User: The target is an ATPase from Gammaproteobacteria: MHNYTVKYLFNGEPRTHSFELSQARLPVHEAAMHLLQLHLGDAENSLVMPTADSTPEEILEQAERVGLTRIEVVGLAG

The starting nanobody, numbered sequentially, is: DVQLVESGGGVVQPGGSLRLSCVASGYTGSILWMGWYRQAPGKEREKVAHITSDGGTGYADSAKGRFTISRDESKNTVYLQMNSLRPEDTAAYYCRAYFPDQFRFYWGQGTLVTVSS

A model of the two together, with the target as the first chain:
Amino acid sequence: MHNYTVKYLFNGEPRTHSFELSQARLPVHEAAMHLLQLHLGDAENSLVMPTADSTPEEILEQAERVGLTRIEVVGLAG
Amino acid sequence: DVQLVESGGGVVQPGGSLRLSCVASGYTGSILWMGWYRQAPGKEREKVAHITSDGGTGYADSAKGRFTISRDESKNTVYLQMNSLRPEDTAAYYCRAYFPDQFRFYWGQGTLVTVSS
Repeated sequence: MHNYTVKYLFNGEPRTHSFELSQARLPVHEAAMHLLQLHLGDAENSLVMPTADSTPEEILEQAERVGLTRIEVVGLAG
Repeated sequence: DVQLVESGGGVVQPGGSLRLSCVASGYTGSILWMGWYRQAPGKEREKVAHITSDGGTGYADSAKGRFTISRDESKNTVYLQMNSLRPEDTAAYYCRAYFPDQFRFYWGQGTLVTVSS
């Protein structure tokens, strides 16, 4: 398992969330998808959530539309 | 092979209580989001309550003050304590959870709650 720290803004407010994942990398668009599910997971409106066929760009654009911006996947502070 | 298995449904009189359980298995990594939905005959499925991995909770207006969601992360289990039950709470209750490693939500098969005298 790998631990990732993700920093971001939600509606302009700084947030941090840590993920434990089996994958060896976490691309920013995948982090964005997890943050969408964390904050809006109870929304079943297809206009809000990306689909299984969404491109990385579409995922990031949808994240920005719902207020998730400046998403960074960061390591441990040295 | 992720599975969510609900239990605790049954028949109860108005004013009674039930505790639903949902046990998750067959996954890797953490569970980010867990929640309960219900669907009464002829109605759309609606959220009842959810809990996130950071301990945040949310409730539908119809559930506030009567239902409590909680979890036991070490056993991968979420609970819905339902008090002061009314006939309007009669529905199939479904567990739903988001698994980041699987990159998707899963649904349980449901457990039936009937509130009648």

Advisor: All structures and effects on binding here are computed by a prediction model, not measured.

User: The first step is T52->D/D101->Y. Binder T52 rests on target L38, while D101 touches target L21 and hydrogen-bonds to S22. What happens?

Advisor: The pair is predicted to impair binding, and no reliable pose emerges. Tyrosine may be too bulky to keep the S22 bonds. The starting design remains the reference, on which each step builds.

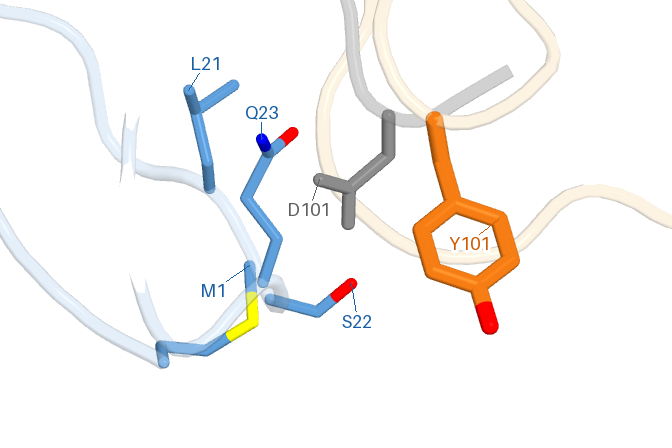
D101->Y near target L21 and S22, with the old side chain gray, the new one orange and target residues blue. The close-ups each come from a single predicted structure, whose polar contacts are dashed; some don't hold up in repeat predictions, and the text doesn't count them.

User: What about D54->H/G58->S/F105->T? D54 grazes target H17, G58 has no stable contact, and F105 lies against target Q37 and G41.

Advisor: Predicted binding improves greatly, making this the reference. H54 packs against target H17 and hydrogen-bonds to it, S58 stays free, and T105 only brushes Q37. Binder S30 and W33 gain hydrogen bonds to the target backbone at E20 and Q37, though S53 loses its bond to H17. The binder may settle better overall, but no swap can be credited alone.

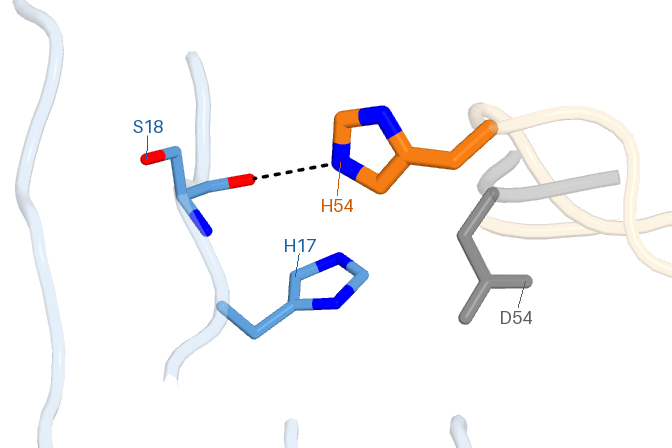
D54->H beside target H17 and S18.

User: Next is S30->N/H54->S/R96->I. S30 bonds to the target's E20 backbone, H54 to its H17, and R96 skims its G41 and E44.

Advisor: These swaps are predicted to impair binding severely. Without a dependable pose the cause is unclear, though serine probably cannot replace histidine's ring against target H17.

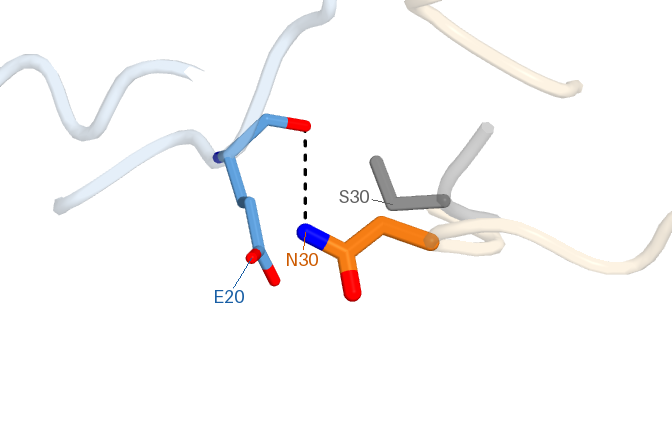
S30->N beside target E20.

User: And S30->G/Y98->K/D101->N? The old residues hydrogen-bond to target E20, H34 and S22, respectively.

Advisor: Modelled binding is far weaker, with no trustworthy placement. Disturbing several hydrogen bonds together may be responsible, as may losing tyrosine's ring.

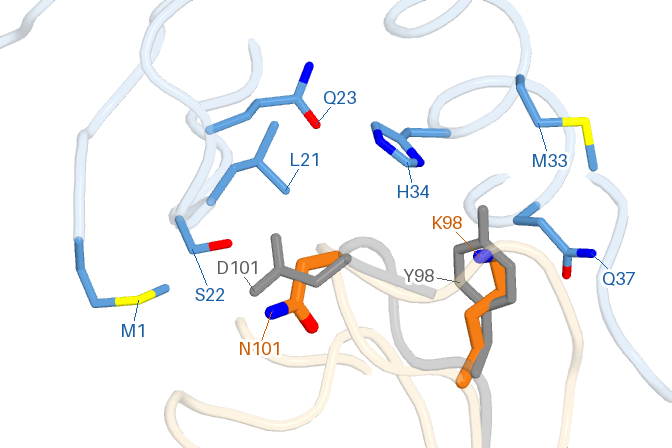
Y98->K/D101->N laid onto the reference pose, near target S22, H34 and Q37.

User: How does T28->W/Y98->N/D101->E fare? T28 has no lasting contact, Y98 meets target H34 and Q37, and D101 meets target L21 and S22.

Advisor: It is predicted to impair binding sharply, and the pose is uncertain. Asparagine may fall short of target H34, while glutamate may overreach S22.

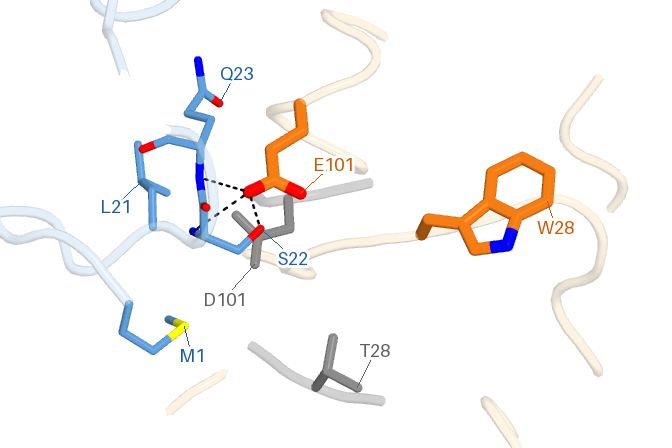
D101->E/T28->W with target M1, L21, S22 and Q23.

User: Consider S30->L/L32->I/P100->A. S30 bonds to target E20, L32 sits against target F19, Q37 and L38, and P100 against target L21 and H34.

Advisor: The combination is predicted to impair binding. L30 trades the E20 bond for packing against target F19, I32 keeps leucine's partners and also meets H34, and A100 hardly reaches L21 or H34. The lost bond and looser packing plausibly outweigh the additions.

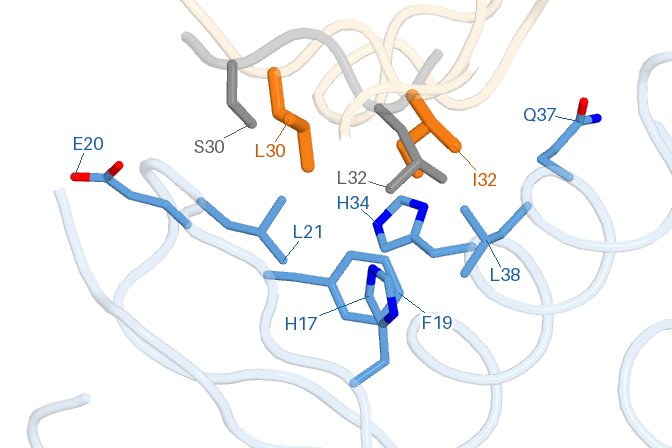
L32->I/S30->L near target F19, E20, H34 and L38.

User: What of T28->G/L32->M/F103->L? T28 is free, L32 covers target F19, Q37 and L38, and F103 lies along the target helix at E30, M33 and H34.

Advisor: A large loss of binding is predicted, without a credible pose. A flexible methionine and the missing aromatic ring may fit the helix poorly.

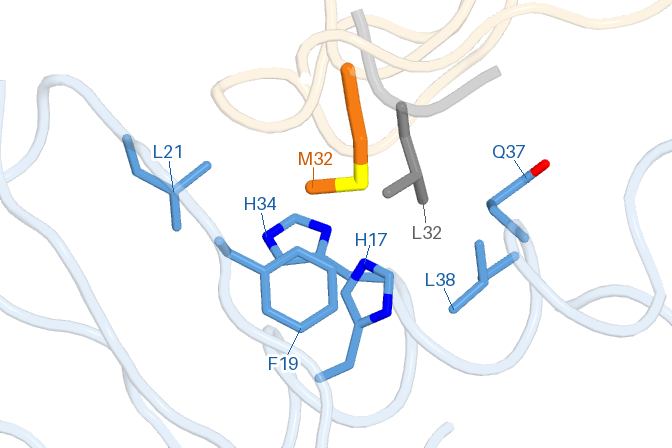
L32->M among target F19, H34, Q37 and L38.

User: And S30->T/L32->I/F103->L? S30 holds the target's E20 backbone, L32 its F19 patch, and F103 its helix.

Advisor: This is predicted to impair binding heavily. Yet T30 still bonds to target E20, and I32 and L103 keep the same partners, so the contacts do not explain the drop.

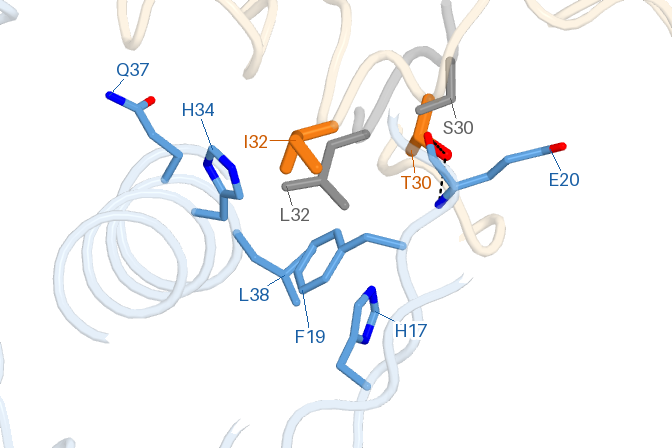
L32->I/S30->T near target F19, E20, Q37 and L38.

User: What does S30->R/P100->N do? S30 contacts target E20, and P100 nestles against target L21 and H34.

Advisor: Computed binding falls steeply, and the binder has no settled position. Arginine may crowd the target strand, and losing proline may loosen CDR3.

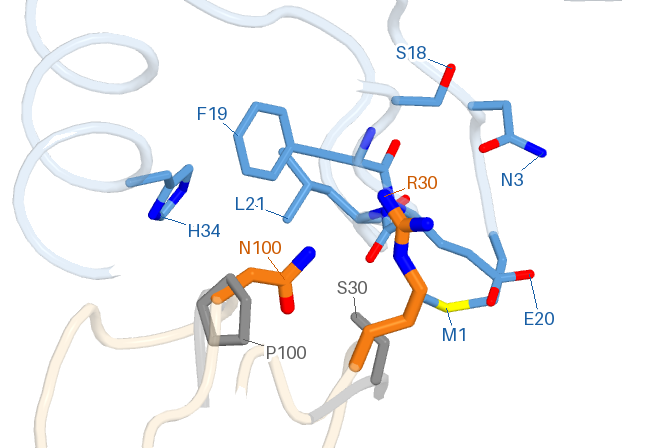
S30->R/P100->N laid onto the reference pose, near target E20, L21 and H34.

User: Now G29->N/W33->R/Y98->N. G29 grazes target M1, W33 bonds to target Q37 and covers G41, and Y98 bonds to target H34.

Advisor: Together they are predicted to impair binding greatly. No reliable structure results, but removing both aromatic rings probably strips packing from target Q37.

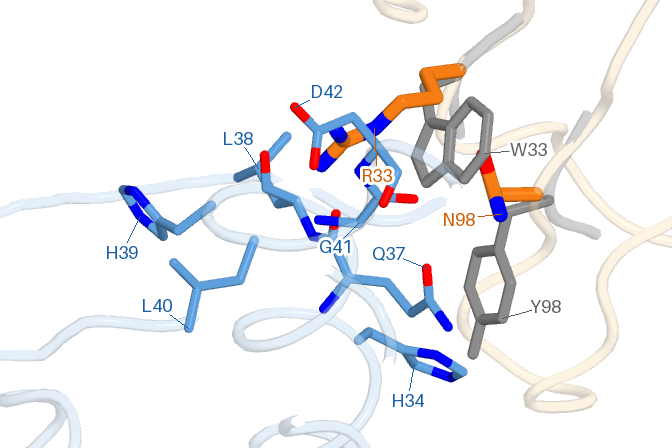
W33->R/Y98->N laid onto the reference pose, near target H34, Q37 and G41.

User: How about T52->D/S53->D in CDR2? T52 leans on target L38, and S53 just reaches target H17.

Advisor: The pair is predicted to improve binding and becomes the reference. D52 still meets L38, and D53 hydrogen-bonds to H17, although binder L32 loses touch with target Q37. A carboxylate is a good acceptor for histidine, which may explain the gain. T52->D also featured in the first step, so suspicion there shifts toward D101->Y, though the backgrounds differ.

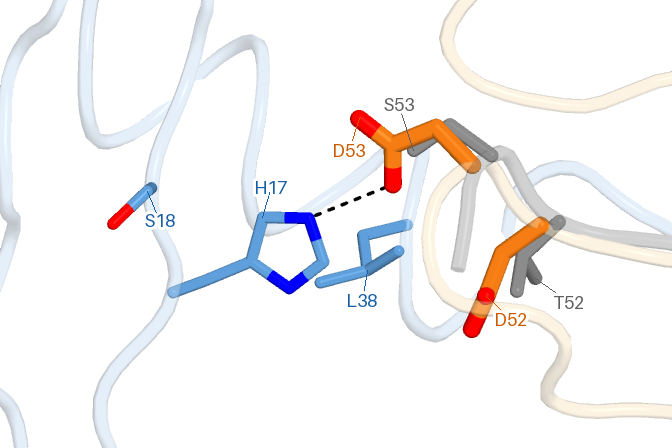
T52->D/S53->D with target H17, S18 and L38.

User: Next comes H50->R/T105->Q. H50 rests against target D42, and T105 brushes target Q37.

Advisor: This is also predicted to improve binding, and both swaps join the reference. R50 forms a salt bridge with target D42 and bonds to the L38 backbone. Q105 hydrogen-bonds to target Q37 and the G41 backbone. Binder H54 gains a bond to the target's S18 backbone, while W33 shifts its packing from Q37 to D42. The longer side chains seem to reach polar partners the shorter ones miss.

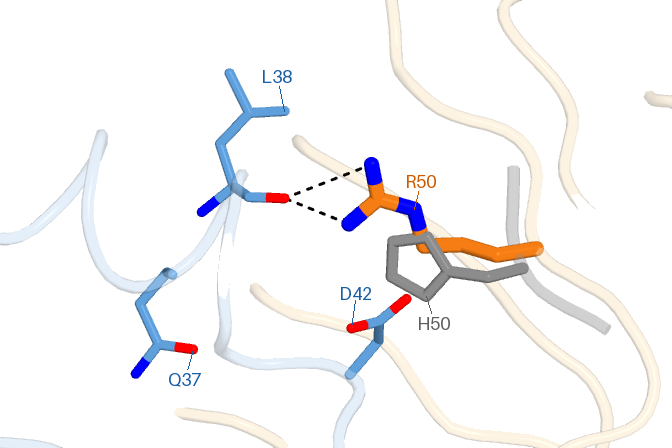
H50->R near target Q37, L38 and D42.

User: And D53->T/D101->R? These aspartates hydrogen-bond to target H17 and S22, respectively.

Advisor: Replacing them is predicted to impair binding. T53 makes no stable contact, R101 leaves S22 for target Q23, and binder H54 stops packing against H17. The lost hydrogen bonds are the likely cost.

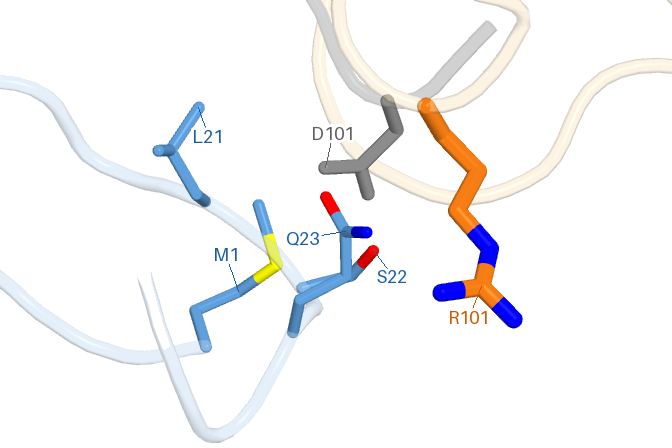
D101->R near target S22 and Q23.

User: What follows from L32->F/R50->K? L32 touches target F19, Q37 and L38, while R50 engages target D42 and L38.

Advisor: Predicted binding is strongly impaired. K50 keeps arginine's contacts, whereas F32 retains target F19 but exchanges Q37 and L38 for L21 and H34. That suggests the larger ring fits poorly, though neither swap is isolated.

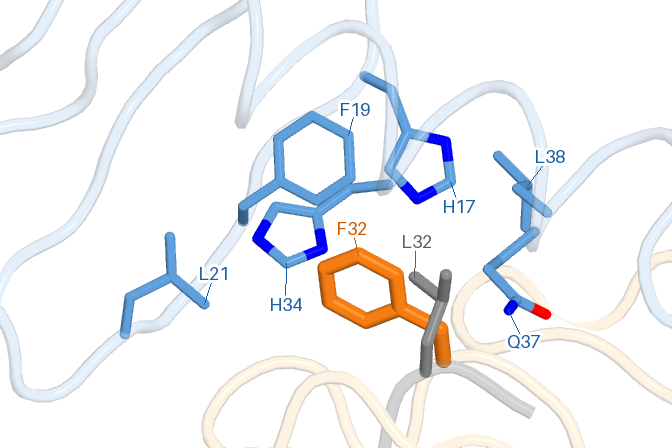
L32->F among target F19, L21, H34, Q37 and L38.

User: Consider Y98->W/F103->Y. Y98 bonds to target H34 and touches Q37, while F103 lies on target E30 and H34.

Advisor: These are predicted to impair binding substantially. Both keep their partners and add target M33, while binder H54 loses its S18 bond. The contacts hardly explain so large a drop, although extra bulk might displace the binder.

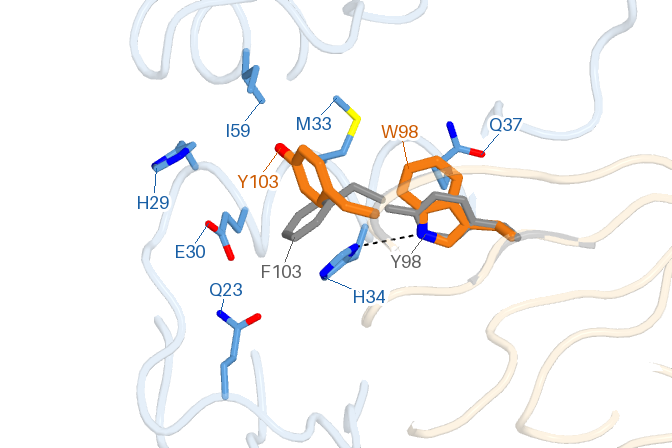
F103->Y/Y98->W near target E30, M33, H34 and Q37.

User: And L32->I/Y98->F/F103->V? L32 meets target F19, Q37 and L38, Y98 bonds to target H34, and F103 touches target E30 and H34.

Advisor: A severe loss of binding is expected, with no dependable pose. Phenylalanine lacks tyrosine's hydrogen-bonding hydroxyl and valine offers less packing surface, so either could contribute, as could isoleucine's different branching.

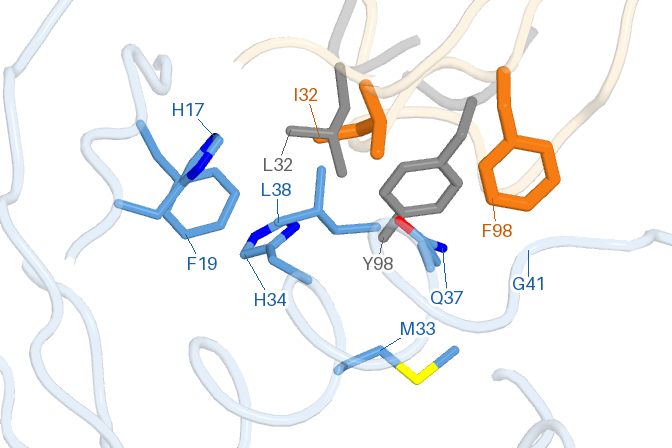
L32->I/Y98->F near target F19, H34, Q37 and L38.

User: Which design comes out best, and what does this target want?

Advisor: The best carries H50->R/T52->D/S53->D/D54->H/G58->S/F105->Q and has a confidently modelled interface, with predicted binding far better than at the start: DVQLVESGGGVVQPGGSLRLSCVASGYTGSILWMGWYRQAPGKEREKVARIDDHGGTSYADSAKGRFTISRDESKNTVYLQMNSLRPEDTAAYYCRAYFPDQFRQYWGQGTLVTVSS

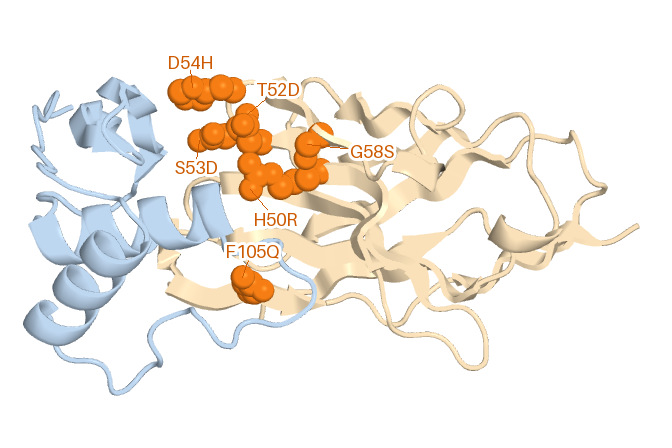
The final complex, with the target pale blue, the binder pale orange and changed side chains as orange spheres.

The predictions favor a closely fitted core of binder L32, W33, Y98, P100 and F103 against the target's E30 to L38 helix and neighboring F19 and L21. Around it they favor polar side chains that reach specific partners: binder S30 for the target's E20 backbone, D53 and H54 for its H17 and S18, D101 for its S22, and Q105 for its Q37 and G41. Basic K47, R50 and R96 on the binder suit the target's acidic D42 loop.

Avoid resizing or rebranching the core side chains, even conservatively, and giving up the hydrogen bonds of binder S30 or D101. Every step that does so has weaker predicted binding, although the swaps come in groups, so each position's share remains an inference.